A nanobody against a Streptomyces TrkA C-terminal domain-containing protein

The starting design is a nanobody of 113 residues, modelled against a TrkA C-terminal domain-containing protein from Streptomyces.

Target sequence: MARCAGFDYALVRTVAPDLVTSIPLGRGQVRSKYGVTVVGIERPGEDFTYATAETVVQKGVVIVVTGKTHAVETFAELS

Starting nanobody sequence: EVQLVESGGGVVQPGGSLRLSCVASRILYDDDLMAWYRQTPGNQRDWLATIGEGDTTDYADSVKGRFTVSRDNAKNTVYLQMNSLRPEDTALYYCRDFDYDYWGQGTLVTVSS

Predicted starting complex, target first:
Amino acid sequence: MARCAGFDYALVRTVAPDLVTSIPLGRGQVRSKYGVTVVGIERPGEDFTYATAETVVQKGVVIVVTGKTHAVETFAELS
Amino acid sequence: EVQLVESGGGVVQPGGSLRLSCVASRILYDDDLMAWYRQTPGNQRDWLATIGEGDTTDYADSVKGRFTVSRDNAKNTVYLQMNSLRPEDTALYYCRDFDYDYWGQGTLVTVSS
């Protein structure tokens, strides 16, 4: 068996679903509703930056999310 | 398809009050996440207030204490009570349904002497 016991988290880049845009990340209830945390953003023409609770993501921005693998996969399908 | 219709906008003097309504074409449940935004010319839509599960509310600092979001799910309606209005509150006000990521067409609020 090659699976690590108890480690079931993923880190994924995805285009931000509309549901997380135009609201400060800490106010959008992303973690409570989808079980994921936005840890970073990649705006066009800019370097990666860490996300904060006050970060507002615009439509079309790439985000980096983490959470349990199933939650992250489900979240990425919203795009 | 989900439709949202905002109403209640108008012209009001500084210090005045307005109550906006947002009627949804679907049944709203206690765990639905609904929000109010506004947009001034040349700017992105600004988040103002959210109402979610158990009528839990949250507000942007710029409107906290002056604006109150509420809802009546029997009427599929979300409200925004706006008090102590200022000229800077002049904007097009939008309702947003997070579950379907849909926006209404907006209702205009003008605060002017």
């Amino acid at each position: 068996m090659a699976r690590c016991a108890g480690f079931d988290y993923a880190l994924v880049r995805t285009v931000a679903p509309d549901l997380v845009t135009s609201i400060p990340l800490g106010r959008g209830q992303v973690r409570s509703k989808y079980g994921v945390t936005v840890v970073g953003i990649e705006r066009p023409g800019e370097d990666f930056t860490y996300a904060t609770a006050e970060t507002v993501v615009q439509k079309g921005v790439v985000i980096v999310v983490t959470g349990k693998t199933h939650a992250v996969e489900t979240f990425a399908e919203l795009s | 398809e989900v439709q949202l219709v905002e109403s209640g906008g108008g012209v009001v003097q500084p210090g005045g009050s307005l109550r906006l309504s947002c009627v949804a074409s679907r049944i709203l449940y206690d765990d639905d996440l609904m929000a109010w935004y506004r947009q001034t010319p040349g700017n992105q839509r600004d988040w103002l207030a959210t109402i979610g599960e158990g009528d839990t509310t949250d507000y942007a600092d710029s409107v906290k204490g002056r604006f109150t979001v509420s809802r009546d799910n029997a009427k599929n309606t979300v409200y925004l009570q706006m008090n102590s209005l200022r000229p800077e509150d002049t904007a097009l006000y939008y309702c947003r349904d997070f579950d379907y990521d849909y926006w209404g067409q907006g209702t205009l609020v003008t605060v002017s002497s």

The structures are computed, not measured, so every effect on binding is a prediction. Residues are numbered sequentially along each chain, without an antibody numbering scheme.

The nanobody meets the target with its framework and its CDR2 and CDR3 loops. In the framework, Y37 rests against target S22 and hydrogen-bonds to its backbone, W47 lies across target I23, P24 and R27, and Q44 touches target Q58. In CDR2, D58 forms a salt bridge with target R27, which also hydrogen-bonds to the backbone of binder Y59. In CDR3, R96 hydrogen-bonds to the target backbone at D18 and T21, F98 covers target L19 and I23, and D101 sits against target D18 despite their like charges. Each variant is made from, and compared with, the best design so far, called the incumbent.

1. D58->H, in CDR2, is predicted to destabilize the complex. The aspartate lies against target R27 and pairs with its positive charge, something a largely neutral histidine is ill suited to do. Loss of that salt bridge is the likely cause, although the variant cannot be placed reliably on the target.

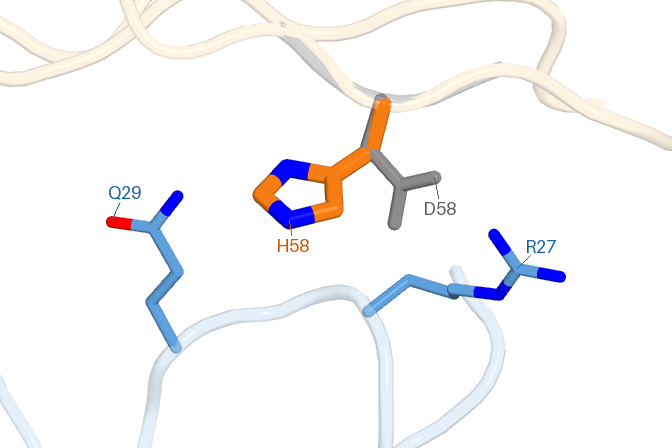
D58->H laid onto the earlier pose near target R27 and Q29, with the old side chain in gray, the new one in orange and target residues in blue. Dashes in these pictures mark polar contacts in a single prediction; the discussion ignores those that don't recur across predictions.

2. Y59->A/R96->W gives a poorer predicted binder, with no dependable model of its contacts. Binder Y59 holds target R27 through its backbone, which alanine could in principle also do. Tryptophan is less likely to reproduce the hydrogen bonds from R96 to the target backbone at D18 and T21, but the two effects cannot be separated.

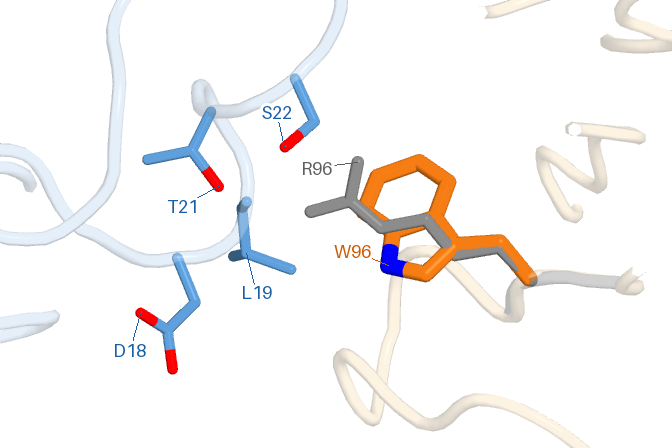
R96->W laid onto the earlier pose, beside target D18, L19, T21 and S22.

3. With T50->V/Y59->R, both in CDR2, predicted binding is reduced. T50 only grazes target I23, and valine replaces its hydroxyl with a methyl group. Arginine at 59 adds a positive charge near target R27. Either might be unfavorable, but the variant's placement is too uncertain to tell, and the starting design remains the incumbent.

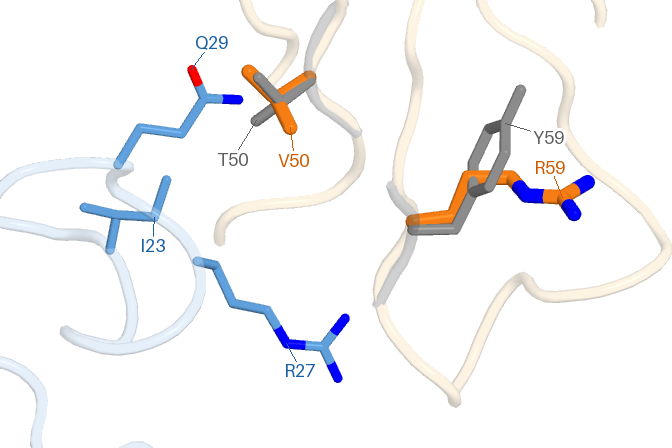
T50->V/Y59->R laid onto the earlier pose, with target I23, R27 and Q29.

4. F98->V, in CDR3, is predicted to stabilize the complex and is carried forward. Phenylalanine spans target L19 and I23, whereas valine rests on L19 alone. New contacts appear elsewhere: the backbone of binder D31 hydrogen-bonds to target K33, binder L33 meets target G28, and binder D99 lies against target K33. The smaller side chain may let CDR1 and CDR3 settle closer to these helical parts of the target.

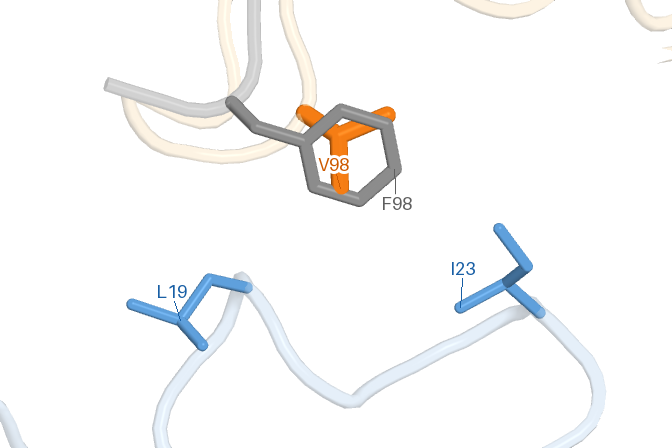
F98->V with target L19 and I23.

5. D101->Y, in CDR3, reduces predicted binding. In the incumbent, D101 is still close to the negative target D18, but it also forms a salt bridge with target K59. Tyrosine removes both the repulsion and the attraction while adding a bulky ring. That appears to be a poor exchange, though no trustworthy pose shows where the ring goes.

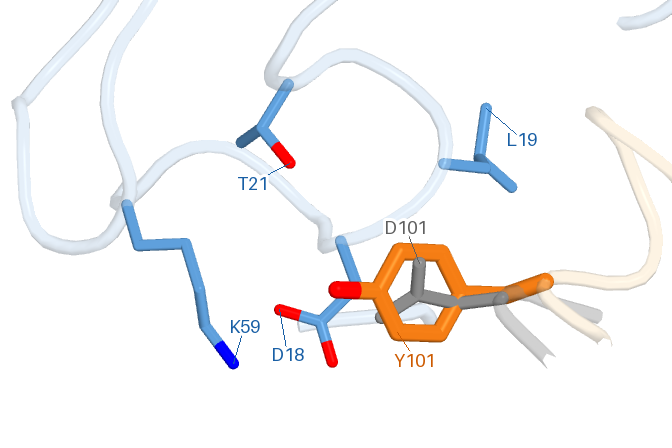
D101->Y with target D18, L19, T21 and K59.

6. D101->N leaves predicted binding essentially unchanged. Asparagine, about the size of aspartate, stays against target D18 and turns the like-charge contact into a hydrogen bond. The salt bridge to target K59 is lost, as is a hydrogen bond from binder D99 to target Y34. Gain and loss seem to cancel, and the incumbent keeps D101.

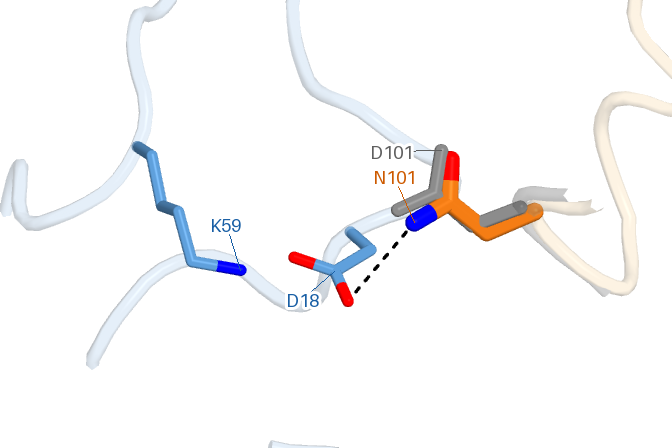
D101->N with target D18 and K59.

7. T50->S yields a better predicted binder, which becomes the incumbent. Threonine and serine both only brush target I23 and R27, so the local contacts say little. Farther away, the backbones of binder D31 and E53 gain hydrogen bonds to target Q29, while binder D58 loses its salt bridge to target R27. Removing a methyl group may allow the loops to shift toward target Q29.

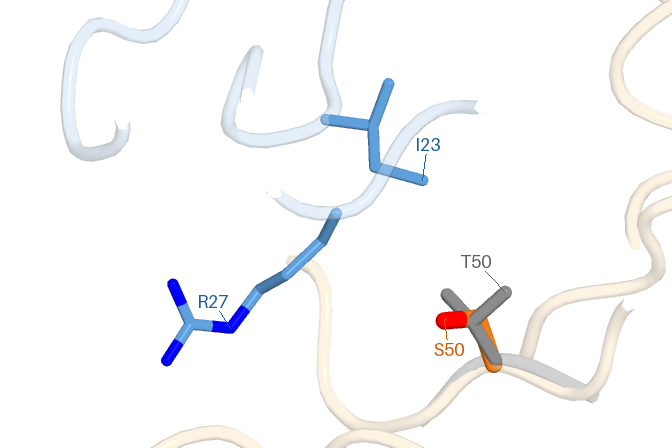
T50->S with target I23 and R27.

8. L33->V, in CDR1, is predicted to destabilize the complex severely. Leucine reaches target G28 and Q29, but the shorter valine reaches only Q29. The backbone hydrogen bond from binder D31 to target Q29 also goes, and the return of the salt bridge between binder D58 and target R27 does not compensate. Glycine leaves the target's backbone exposed, and leucine plausibly has the length to cover it.

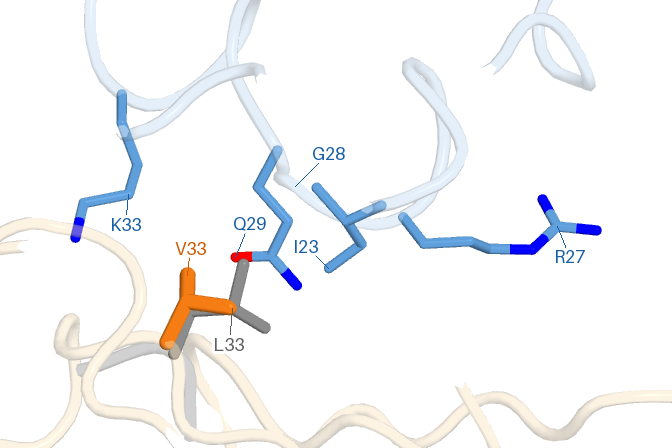
L33->V with target I23, R27, G28, Q29 and K33.

9. With Y29->L/D99->P, predicted binding is improved, and both substitutions are carried forward. Binder position 29, in CDR1, has no lasting contact with the target before or after. D99 forms a salt bridge with target K33 and a hydrogen bond with target Y34, whereas proline only skims these residues and L19. Binder D58 regains its salt bridge to target R27, but binder D31 loses its hydrogen bonds to target Q29 and K33, and binder L33 leaves target Q29. These contacts do not explain the improvement. Proline may stiffen CDR3 in a useful shape, but the benefit cannot be assigned to either substitution alone.

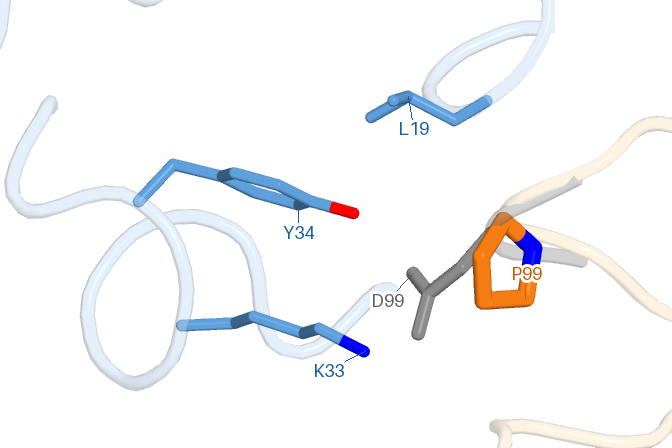
D99->P with target L19, K33 and Y34.

10. L33->I makes a much poorer predicted binder. The incumbent's leucine rests on target G28, while the variant has no well-defined position on the target. Isoleucine matches leucine in size and is similarly nonpolar, but it branches next to the backbone, as valine does. Shape therefore seems to matter here beyond hydrophobicity.

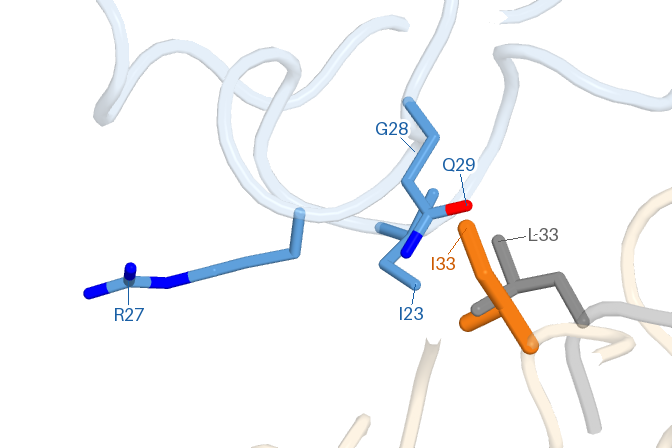
L33->I with target I23, R27, G28 and Q29.

11. P99->M greatly reduces predicted binding. Methionine lies against target K33, a fuller contact than proline's light touch on target L19, K33 and Y34. Direct contact is thus a poor guide at this position. Proline's ring restricts the backbone, and a flexible replacement may leave CDR3 less well organized.

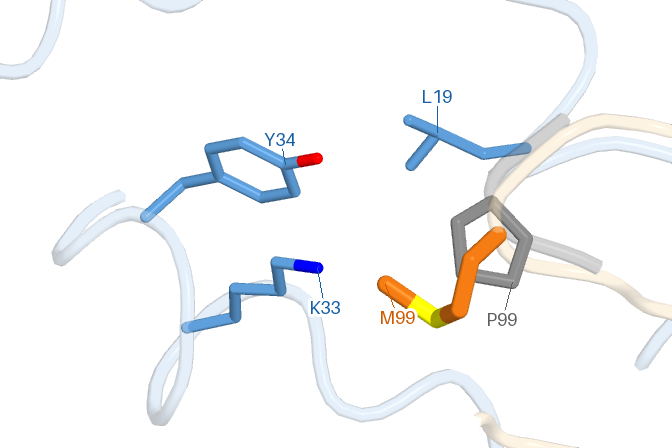
P99->M with target L19, K33 and Y34.

12. L33->P is predicted to destabilize the complex strongly. No reliable pose emerges, but proline's compact ring is unlikely to reach target G28 as leucine does. It also removes a backbone NH and may distort the end of CDR1.

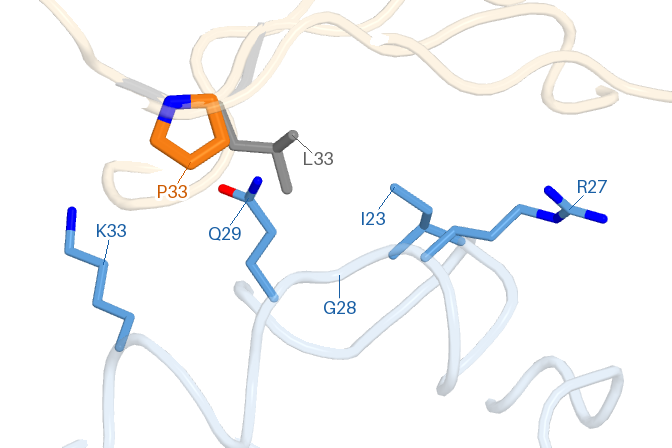
L33->P laid onto the earlier pose, with target I23, R27, G28, Q29 and K33.

13. M34->F/V98->L is a poorer predicted binder than the incumbent. Neither methionine nor phenylalanine at binder position 34 keeps in contact with the target. At 98, leucine leaves target L19 for I23. Binder D31 regains its backbone hydrogen bond to target K33, and binder L33 and Q44 settle against target Q29 and Q58, respectively. The departure from target L19 may outweigh these gains, though this variant alone cannot show it.

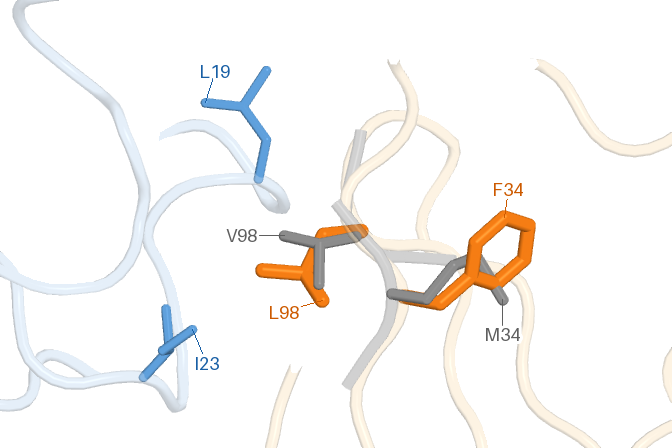
M34->F/V98->L with target L19 and I23.

14. With V98->L alone, predicted binding is sharply reduced. The side chain again moves from target L19 to I23, now without gains elsewhere. Since phenylalanine touches both and is also inferior to valine, the site appears to favor a small side chain seated on target L19. Comparison with the preceding variant suggests that M34->F softens the penalty indirectly, but its effect alongside V98 is unknown.

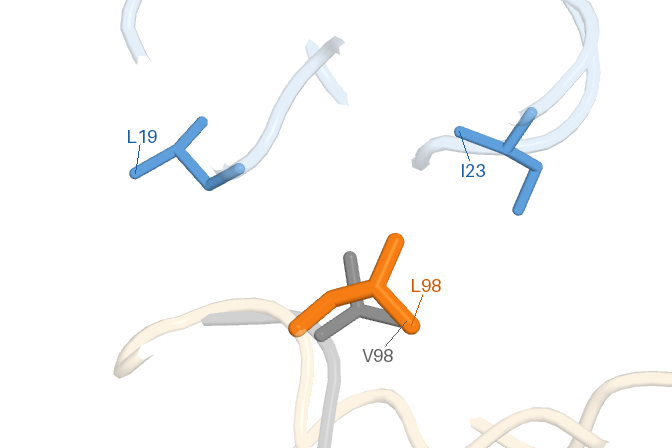
V98->L with target L19 and I23.

15. P99->S gives a far poorer predicted binder. Serine makes the same glancing contacts as proline with target L19, K33 and Y34, yet the neighboring binder V98 slips from target L19 to I23. The same shift accompanies V98->L. This supports the inference that proline shapes the loop so that its neighbor stays on target L19.

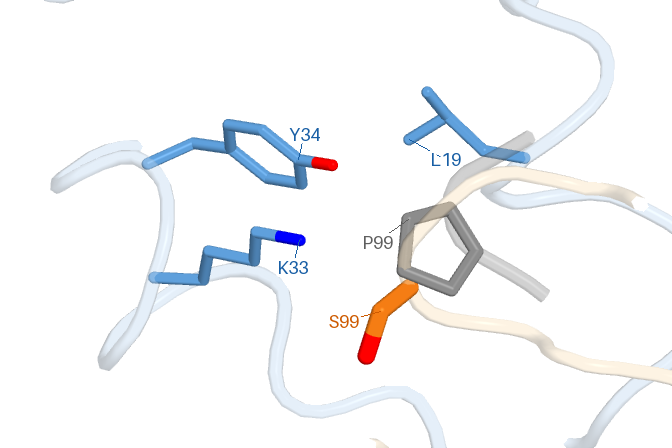
P99->S with target L19, K33 and Y34.

16. L33->V, now in an incumbent carrying L29 and P99, again reduces predicted binding by a large margin. Leucine's contact is with target G28, and this time the valine variant cannot be positioned with confidence. The same outcome in two backgrounds suggests a persistent need for leucine's reach and shape.

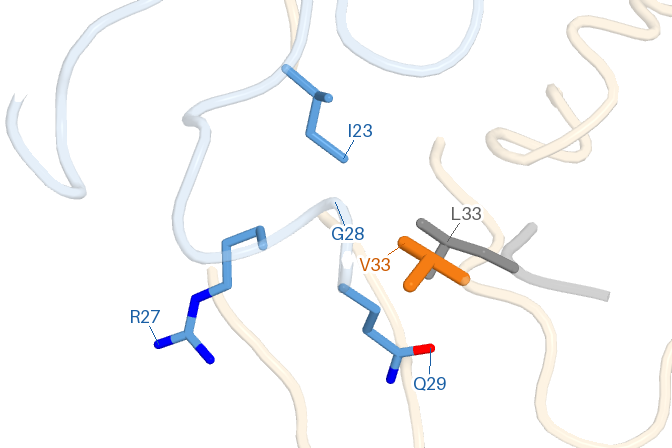
L33->V with target I23, R27, G28 and Q29.

17. D101->K is predicted to destabilize the complex greatly. Lysine could in principle pair with target D18, but it only grazes that residue and target S79. The salt bridge to target K59 is lost, and renewed contact between binder L33 and target Q29 does not make up for it. A short polar side chain seems to fit this site better, and reversing the charge may also bring repulsion from target K59.

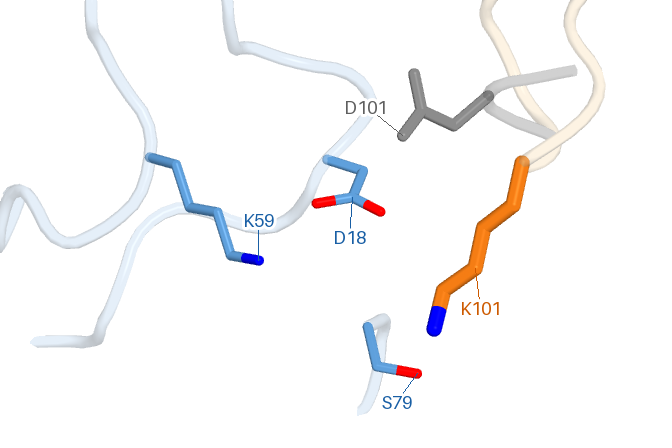
D101->K with target D18, K59 and S79.

The best design overall is variant 9, which carries Y29->L/T50->S/F98->V/D99->P. It is a far better predicted binder than the starting design, and its interface is modelled with moderate confidence.

Final nanobody sequence: EVQLVESGGGVVQPGGSLRLSCVASRILLDDDLMAWYRQTPGNQRDWLASIGEGDTTDYADSVKGRFTVSRDNAKNTVYLQMNSLRPEDTALYYCRDVPYDYWGQGTLVTVSS

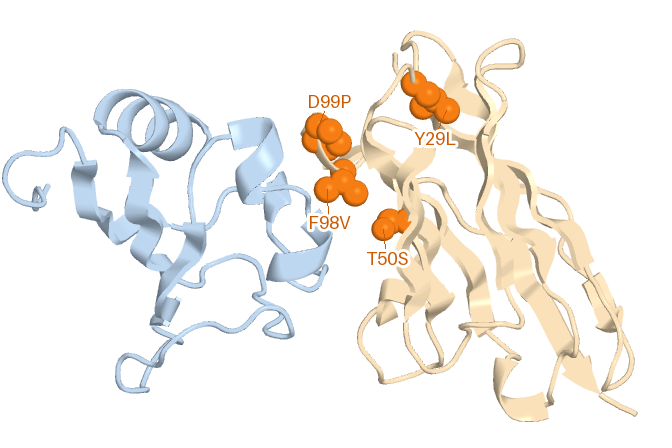
The whole final complex, with the target in pale blue, the binder in pale orange and the side chains that differ from the start as orange spheres.

The predictions favor a binder that grips the target's loop from T21 to P24 and the helical residues on either side. Aromatic framework residues hold the loop, with binder Y37 on target S22 and binder W47 across target I23, P24 and R27. Binder R96 hydrogen-bonds to target D18 and T21, binder Q44 to target Q58, and the backbone of binder E53 to target Q29. These roles rest on the modelled contacts, since none of these residues is substituted alone.

Around this core, the predictions favor leucine at binder position 33 against target G28, and a compact valine at 98 against target L19. They prefer aspartate to histidine at 58, facing target R27, and accept aspartate or asparagine at 101, beside target D18. Serine at 50 and proline at 99 are favored despite scant contact, probably because they influence how the loops sit. The substitutions to avoid are valine, isoleucine or proline at binder position 33, larger side chains at 98, flexible replacements for proline at 99, and bulky or positive residues at 101. On this surface, predicted binding appears to depend more on side-chain fit and loop shape than on added contacts.